Researcher: How does a small binder cover greasy helical surfaces that are edged with charged side chains? The target is an HTH cro/C1-type domain-containing protein from the Terrabacteria group.

Its sequence is: MIKIGGDTVNERIKKLRQALNLSQDEFGKRLGVTRGAITNIELNKVEPKPLFVDLICREFNASENWIRTGEGEMFVEKTESEELAAFFGDLLKDEPDFRHRLIAAMSRLTLDEWKVLEKLAVEAVEGIKKDGSE

The starting minibinder is: SFRESSRRFFRRAWRRRKRNTPARALVLIYALLADDKDAREPARRVADAIDNPDSVTEEEFDRDLDAVLDALD

Structure prediction before any mutation:
Amino acid sequence: MIKIGGDTVNERIKKLRQALNLSQDEFGKRLGVTRGAITNIELNKVEPKPLFVDLICREFNASENWIRTGEGEMFVEKTESEELAAFFGDLLKDEPDFRHRLIAAMSRLTLDEWKVLEKLAVEAVEGIKKDGSE
Amino acid sequence: SFRESSRRFFRRAWRRRKRNTPARALVLIYALLADDKDAREPARRVADAIDNPDSVTEEEFDRDLDAVLDALD
Repeated sequence: MIKIGGDTVNERIKKLRQALNLSQDEFGKRLGVTRGAITNIELNKVEPKPLFVDLICREFNASENWIRTGEGEMFVEKTESEELAAFFGDLLKDEPDFRHRLIAAMSRLTLDEWKVLEKLAVEAVEGIKKDGSE
Repeated sequence: SFRESSRRFFRRAWRRRKRNTPARALVLIYALLADDKDAREPARRVADAIDNPDSVTEEEFDRDLDAVLDALD
């Protein structure tokens, strides 16, 4: 039994592929390598080169620290705020209509304000559902 | 585009397999803005799936998400 509290780099690459729900073939295609190359890495027959690890991290938004050490999270996670900021930034590149402006105005909400807004949105959807139950 | 940016945002929220209150709120608001009763159940399912990613397949998630985005279009 080869078991480490932390996995090897090779095992973490396999975990990444499985978390993405990709076959070895699909994973290899995204990285420009054969399925056999992926298989050899996952079976610990080949040690992944540093440049290949860099490619994996860029292609799949994976954390280099997690791939190399097992510490932290598997993906480079933008915070919830950073993902929203990127989304709102994308909206500003498009035509500014009423819907864009309304959604973009929410960019300043705190997480607690989002929780209130979520609750109201659920209640509004349920109210429409209640009307439809007649 | 608005649709493409929105689609990418919600798909990432689902794939991250973590609770995401803004993403849940937004998809419900999209359905309310669309004013289309046929978008409301798909939006609720997408919101639920973001908190419970194993409850749906990728095909099911995408179908419901696209229904919401189509209604808002």

Modeller: It has to bury hydrophobic groups without stranding charges away from water. All structures and outcomes here are computed predictions, not measurements. Each round alters the incumbent, the best design so far. Residues numbered up to 73 are the binder's; the target residues we discuss all have higher numbers.

Researcher: What does Arg16Pro + Ala25Ser + Leu26His do?

Modeller: Arg16 forms a salt bridge with target Glu83, Ala25 rests against Trp114 and Glu118, and Leu26 touches Trp114. The modelled interface deteriorates, and no reliable pose emerges. Proline may disrupt helix 1, or the polar replacements may suit the tryptophan poorly.

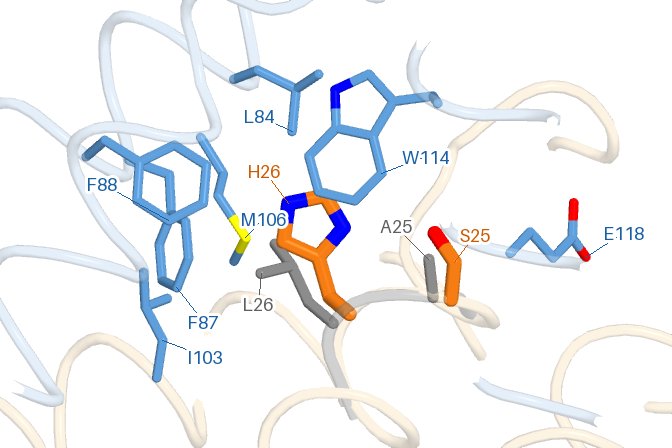
Leu26His and Ala25Ser near target Trp114 and Glu118, with old side chains gray, new ones orange and target residues blue. In every panel, a dashed line is a polar contact in that particular model; a bond that most other predictions lack is treated as absent in the text.

Researcher: And Ser1His + Leu72Asp?

Modeller: Ser1 grazes Asp94, while Leu72 lies against Arg99 and hydrogen-bonds to it through the backbone. Predicted binding is about the same, so the starting design stays. His1 remains marginal, and Asp72 swaps the hydrogen bond for a salt bridge to Arg99, perhaps an even trade.

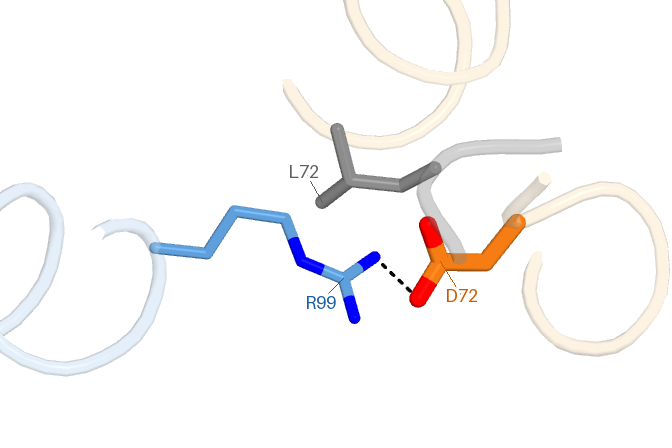
Leu72Asp beside target Arg99.

Researcher: What about Phe2Tyr + Leu26Val + Arg40Asn + Asp73Glu?

Modeller: Phe2 contacts Leu91, His100 and Asp94, Leu26 meets Trp114, Arg40 meets Ile128, and Asp73 brushes Arg99. The modelled interface improves, making this the incumbent. Tyr2 keeps only His100, Val26 adds Phe87, Asn40 shifts to Val125, and Glu73 has no lasting partner. Valine's contact with both aromatic rings may help, but no change is isolated.

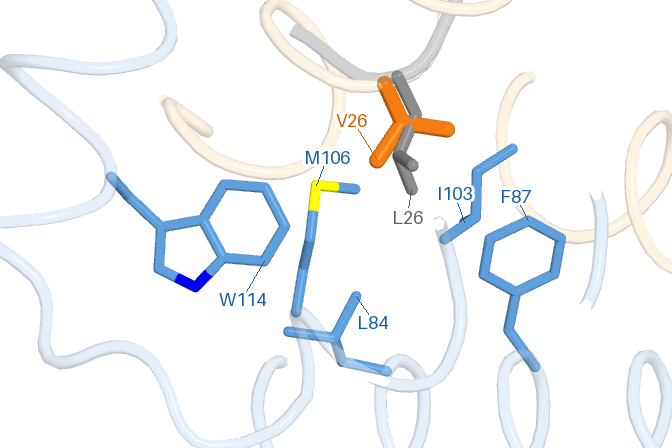
Leu26Val with target Phe87 and Trp114.

Researcher: How does Ile29Trp fare alone?

Modeller: Ile29, in helix 2, sits against Met106 and Leu117. The modelled interface holds roughly level, and isoleucine stays. Tryptophan keeps those partners, reaches Ala121 and hydrogen-bonds to the backbone of Leu117. There seems to be room for it, though the contacts don't explain why nothing is gained.

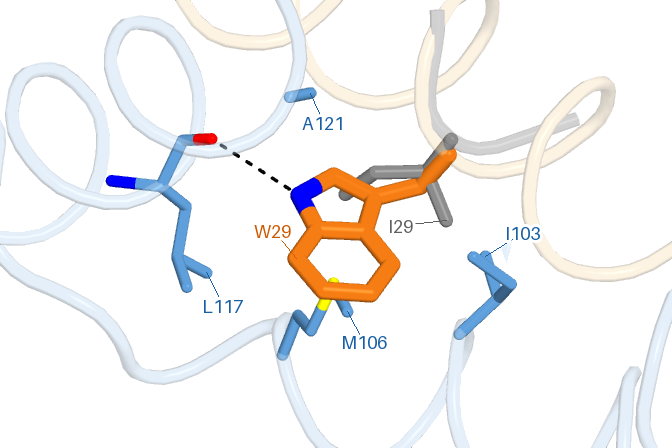
Ile29Trp among target Met106, Leu117 and Ala121.

Researcher: What follows from Thr21Ala + Pro22Ile + Tyr30Leu?

Modeller: Thr21 touches Trp114, Lys115 and Glu118, Pro22 touches Leu84 and Trp114, and Tyr30 meets Ile103. This set is predicted to diminish binding sharply, leaving no dependable placement. Threonine and proline both suit the beginning of a helix, so replacing them may unsettle helix 2 where it meets Trp114.

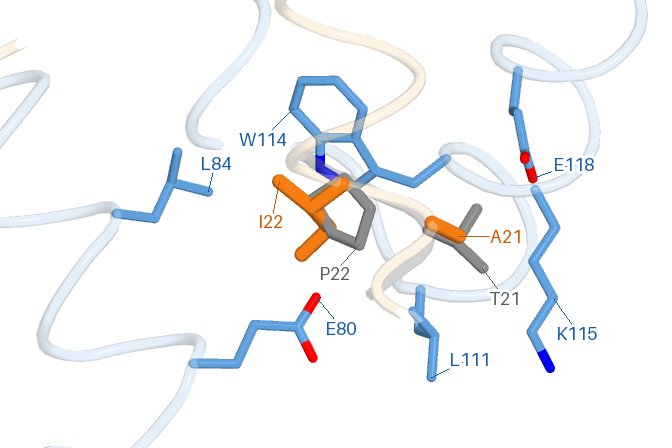
Pro22Ile and Thr21Ala near target Leu84, Trp114 and Lys115.

Researcher: And Arg24Glu + Leu32Val, on the same helix?

Modeller: Arg24 pairs with Glu118, and Leu32 nestles among Ala121, Ala124 and Val125. The modelled interface deteriorates greatly. The new geometry is uncertain, but glutamate would plausibly repel Glu118, and the shorter valine may fail to fill the space over the small alanines.

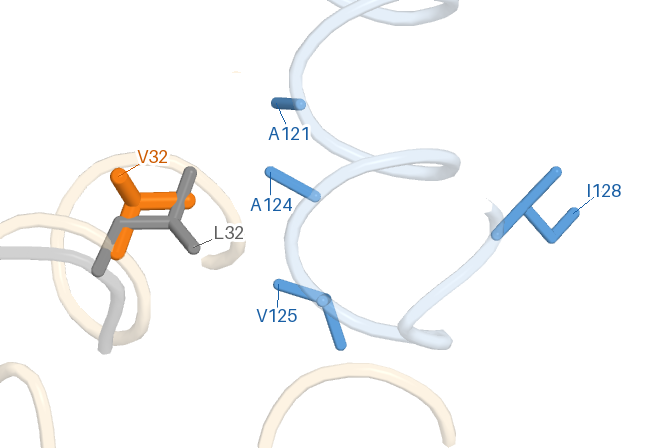
Leu32Val facing target Ala121, Ala124 and Val125.

Researcher: What happens with Tyr2Phe + Lys18Ala + Ala25Gly?

Modeller: Tyr2 leans on His100, the loop residue Lys18 has no regular partner, and Ala25 lies against Trp114 and Glu118. Predicted binding falls steeply, with no trustworthy pose. Glycine is a reasonable suspect, since it removes a contacting methyl group and loosens helices, but the other changes may contribute.

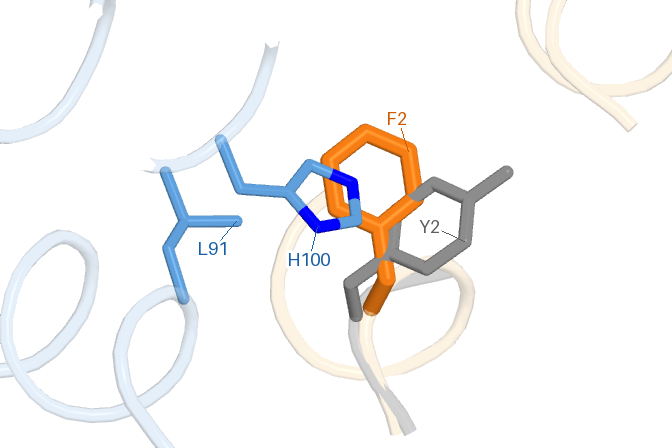
Tyr2Phe near target Leu91 and His100, overlaid on the earlier design's pose.

Researcher: How about Lys18Ser + Pro22Phe + Leu72Ile?

Modeller: Lys18 is still unengaged, Pro22 fits against Leu84 and Trp114, and Leu72 holds Arg99. The modelled interface deteriorates severely, and the binder cannot be placed with confidence. Both rounds that enlarge position 22 fare badly, which suggests a tight site or a need for proline's rigidity, though neither tests it alone.

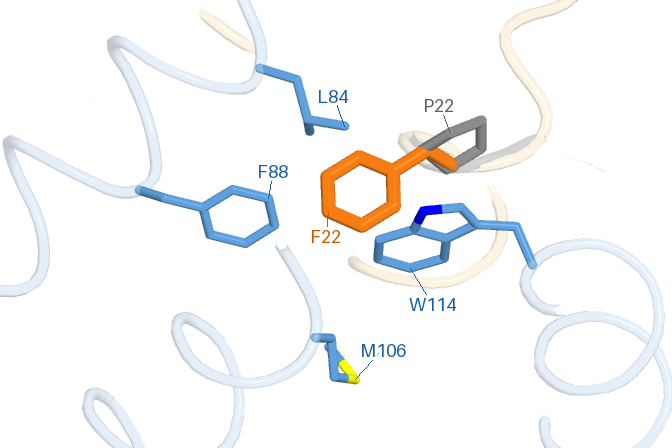
Pro22Phe near target Leu84 and Trp114, superimposed on the earlier design's pose.

Researcher: What does Phe9Met + Arg16Glu do in helix 1?

Modeller: Phe9 covers Leu84 and Phe87. Arg16 bridges to Glu77 and Glu83 and hydrogen-bonds to the backbone of Lys78. The pair is predicted to diminish binding, and the pose is unresolved. Reversing a charge beside glutamates probably causes repulsion, and methionine may pack less snugly than a ring.

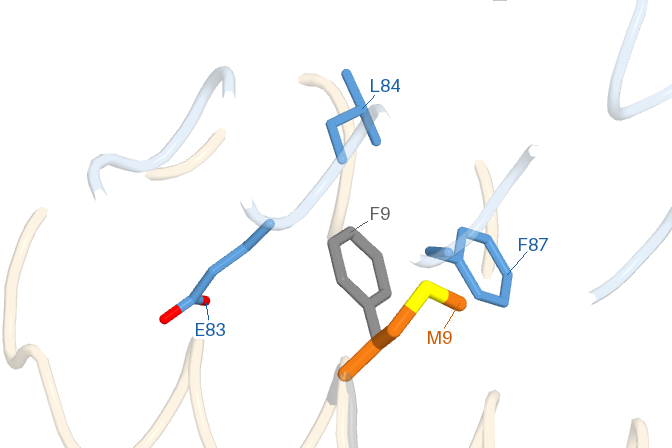
Phe9Met near target Glu83, Leu84 and Phe87, laid over the earlier design's pose.

Researcher: And Tyr2Ser + Arg12Lys + Leu72Ile?

Modeller: Tyr2 touches His100, Arg12 sits near the similarly charged Lys78, and Leu72 contacts Arg99. The combination is predicted to boost binding and is carried forward. Lys12, though still near Lys78, now lies against Glu83 and forms a salt bridge, a possible source of the gain. Ser2 only skims the target, while Ile72 preserves the Arg99 contacts.

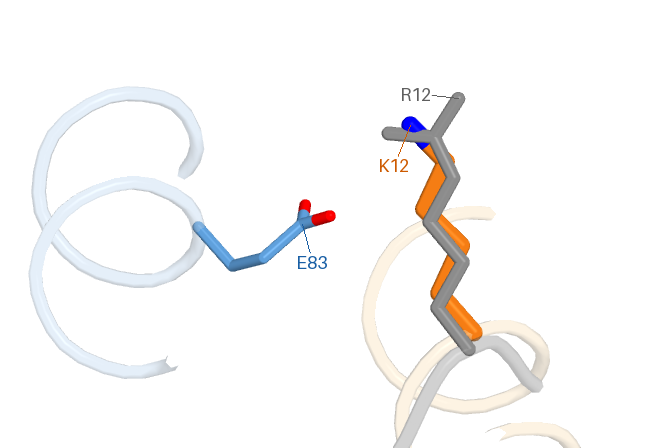
Arg12Lys beside target Glu83.

Researcher: What comes of Val26Leu + Asn40Leu + Ile72Leu?

Modeller: Val26 touches Phe87, Ile103 and Trp114, Asn40 meets Val125, and Ile72 meets Arg99. The modelled interface improves, and all three changes are kept. Leu26 gives up Ile103, Leu72 retains Arg99, and Tyr30 gains Phe87. Leu40 spans Val125 and Ile128, a hydrophobic patch that probably suits leucine better than an amide.

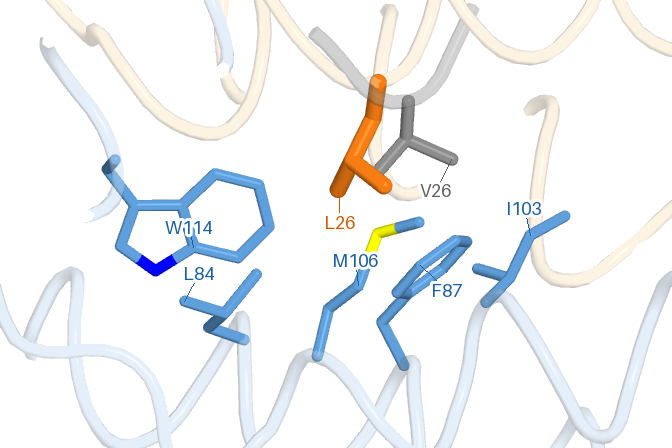
Val26Leu among target Phe87, Ile103 and Trp114.

Researcher: How does Ala25Glu + Leu32Thr + Glu73Asp compare?

Modeller: Ala25 adjoins Trp114 and Glu118, Leu32 covers Ala121, Ala124 and Val125, and Glu73 hardly reaches Arg99. Predicted binding drops far below the incumbent's, without a credible pose. Glu25 would put bulk and negative charge beside Glu118, while Thr32 would offer a hydroxyl to a nonpolar patch. Either could be responsible.

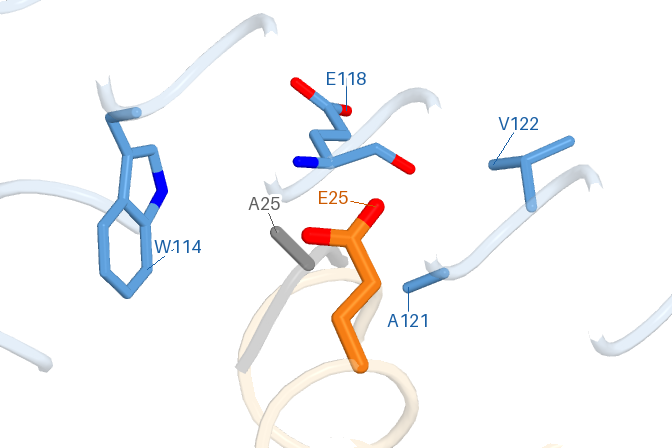
Ala25Glu next to target Trp114 and Glu118.

Researcher: What about Ser2Leu + Ser55Glu?

Modeller: Ser2 lightly brushes Leu91 and His100, and Ser55 occupies a loop with no stable target contact. The modelled interface deteriorates. Leu2 does settle against Leu91, His100 and Ile103, but Arg16 loses its Glu83 bridge and Tyr30 loses Phe87. Other contacts form along helix 1, so the added bulk may shift that helix unfavorably.

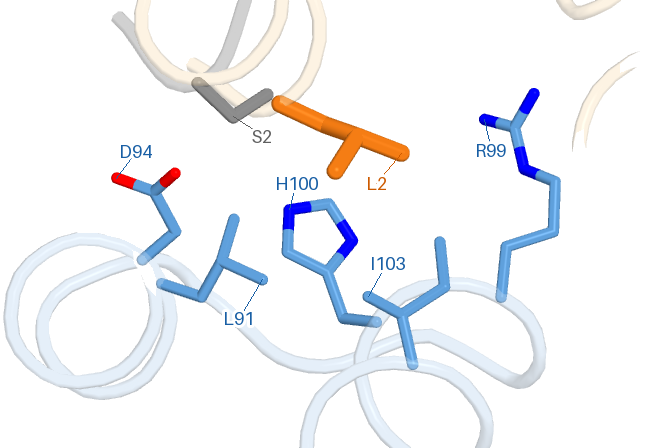
Ser2Leu near target Leu91, His100 and Ile103.

Researcher: And Leu33Asp + Glu41Tyr + Arg44Gln?

Modeller: Leu33 contacts Arg99 and Ile103. In helix 3, Glu41 pairs with Lys129, while Arg44 holds a positive charge near that lysine. These changes are predicted to diminish binding. Asp33 gains a bridge to Arg99 but loses Ile103, Tyr41 touches Lys129 without pairing charges, and Gln44 makes only glancing contact. The new bridge apparently cannot repay those losses.

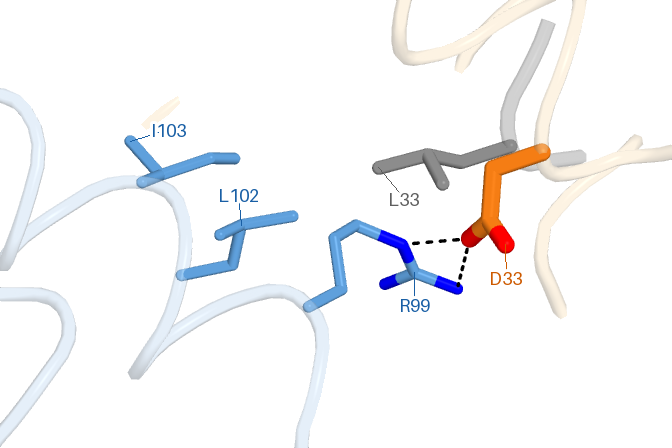
Leu33Asp with target Arg99, Leu102 and Ile103.

Researcher: Where does Arg19Lys + Leu33Lys + Leu40Phe lead?

Modeller: Arg19 grazes Glu80, Leu33 rests on Arg99 and Ile103, and Leu40 rests on Val125 and Ile128. The modelled interface deteriorates drastically, and no convincing arrangement appears. Charges of both signs at position 33 have now accompanied losses, suggesting a hydrophobic preference there. Phe40 could also be too bulky.

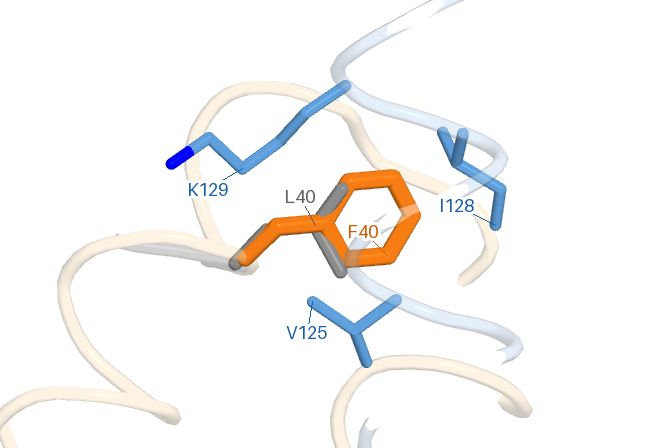
Leu40Phe beside target Val125, Ile128 and Lys129.

Researcher: What does Leu72Tyr do by itself?

Modeller: Leu72, in helix 4, engages only Arg99. The change is predicted to boost binding and joins the incumbent. Tyr72 keeps the Arg99 contacts, extends across His100 and Ile103, and hydrogen-bonds to His100. Here the credit belongs to one change, probably because the ring covers surface that leucine does not reach.

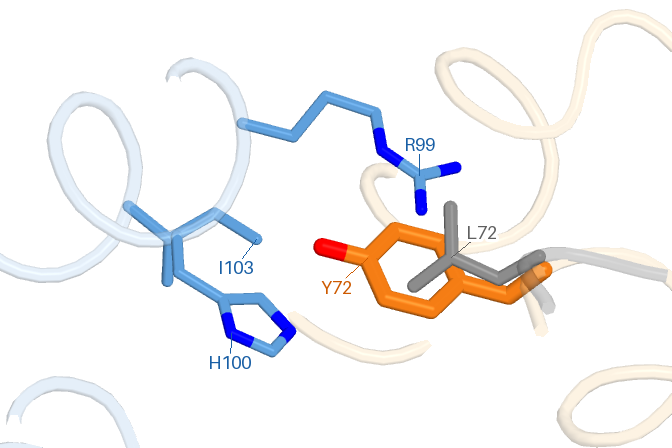
Leu72Tyr with target Arg99, His100 and Ile103.

Researcher: And Ser2Ile + Tyr30Leu + Tyr72Leu?

Modeller: Ser2 skims Asp90 and His100, Tyr30 spans Phe87 and Ile103, and Tyr72 covers Arg99, His100 and Ile103. There is a large fall in predicted binding. Ile2 picks up Leu91, but Leu30 loses Phe87 and Leu72 scarcely reaches even Arg99. Removing both rings likely leaves this region poorly covered.

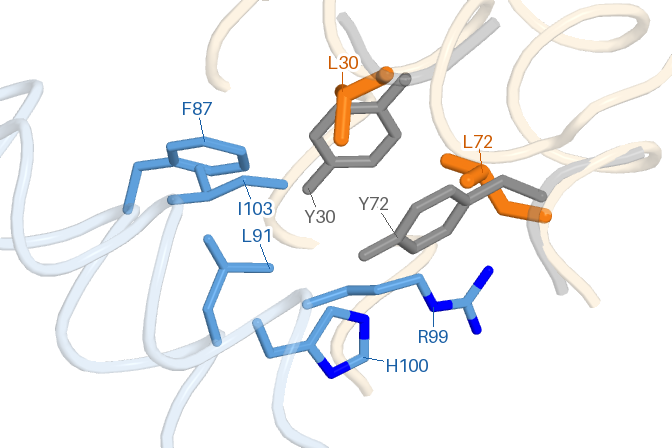
Tyr72Leu and Tyr30Leu near target Phe87, Arg99, His100 and Ile103.

Researcher: How does Ser2Phe + Lys18Arg + Glu73Asp fare?

Modeller: Ser2 is at the fringe of Asp90 and His100, Lys18 just reaches Glu80, and Glu73 lacks a consistent partner. The modelled interface deteriorates. Phe2 meets Leu91 and His100 and Arg18 bridges to Glu80, yet Leu26 loses Phe87 and Tyr72 loses its hydrogen bond to His100. A large residue at position 2 may again disturb contacts elsewhere.

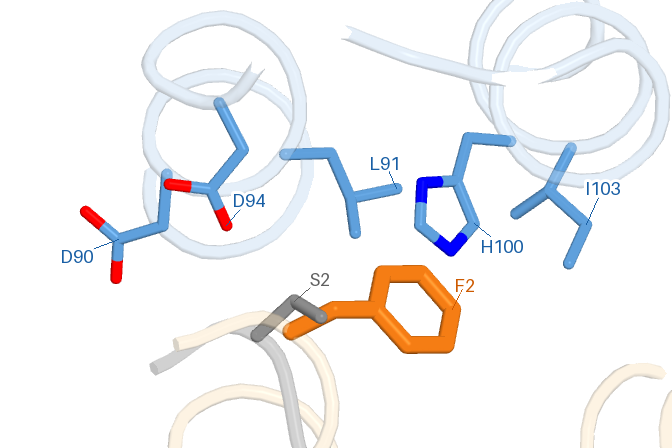
Ser2Phe near target Asp90, Leu91 and His100.

Researcher: What about Arg44Leu + Tyr72Phe?

Modeller: Arg44 lies close to the positive Lys129, and Tyr72 sits on Arg99, His100 and Ile103. The modelled interface improves, and both changes are kept. Leu44 rests against Val125 and Lys129, plausibly replacing repulsion with packing. Phe72 covers the same residues without the His100 hydrogen bond, suggesting that the ring matters more than the hydroxyl, though the two changes' effects can't be separated.

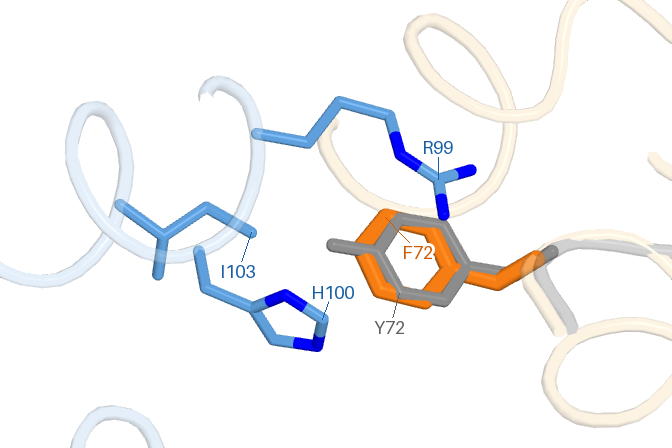
Tyr72Phe beside target Arg99, His100 and Ile103.

Researcher: Which design is best overall?

Modeller: That incumbent, which has a confidently modelled interface and is predicted to bind far better than the start. Its net changes are Phe2Ser + Arg12Lys + Arg40Leu + Arg44Leu + Leu72Phe + Asp73Glu.

Its sequence is: SSRESSRRFFRKAWRRRKRNTPARALVLIYALLADDKDALEPALRVADAIDNPDSVTEEEFDRDLDAVLDAFE

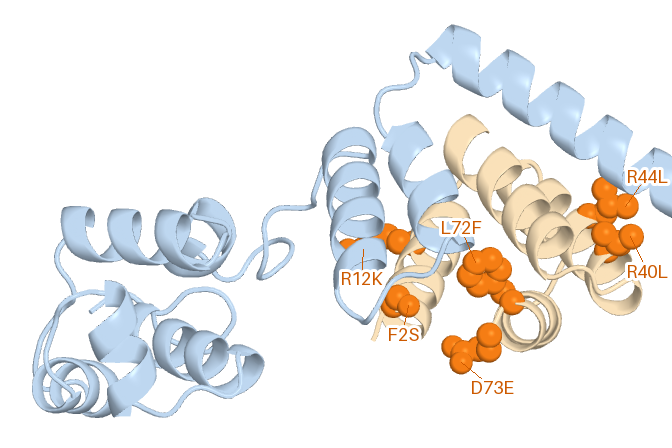
The final complex, with the target pale blue, the binder pale orange and side chains that differ from the start as orange spheres.

Researcher: So what does this target want from a binder?

Modeller: The predictions favor a largely hydrophobic helix 2 at the center. Compact Thr21, Pro22 and Ala25 join Leu26 around target Trp114, Leu28 and Leu32 cover Ala121 and Val125, and Tyr30 and Leu33 meet Ile103. Position 29 accepts isoleucine or tryptophan. Around that core, they favor Phe9 against Leu84 and Phe87, leucines at 40 and 44 by Val125, and an aromatic ring at 72. Charges work best in complementary pairs: positive at 12, 16 and 24 near the target's glutamates, and negative at 41 by Lys129.

They disfavor bulky hydrophobic residues at 2 and 22, glycine or polar groups at 25, smaller side chains at 30 and 32, charge at 33, and acids facing the target's acids. Most of these preferences are inferred from grouped changes; the aromatic ring at 72 has the most direct support.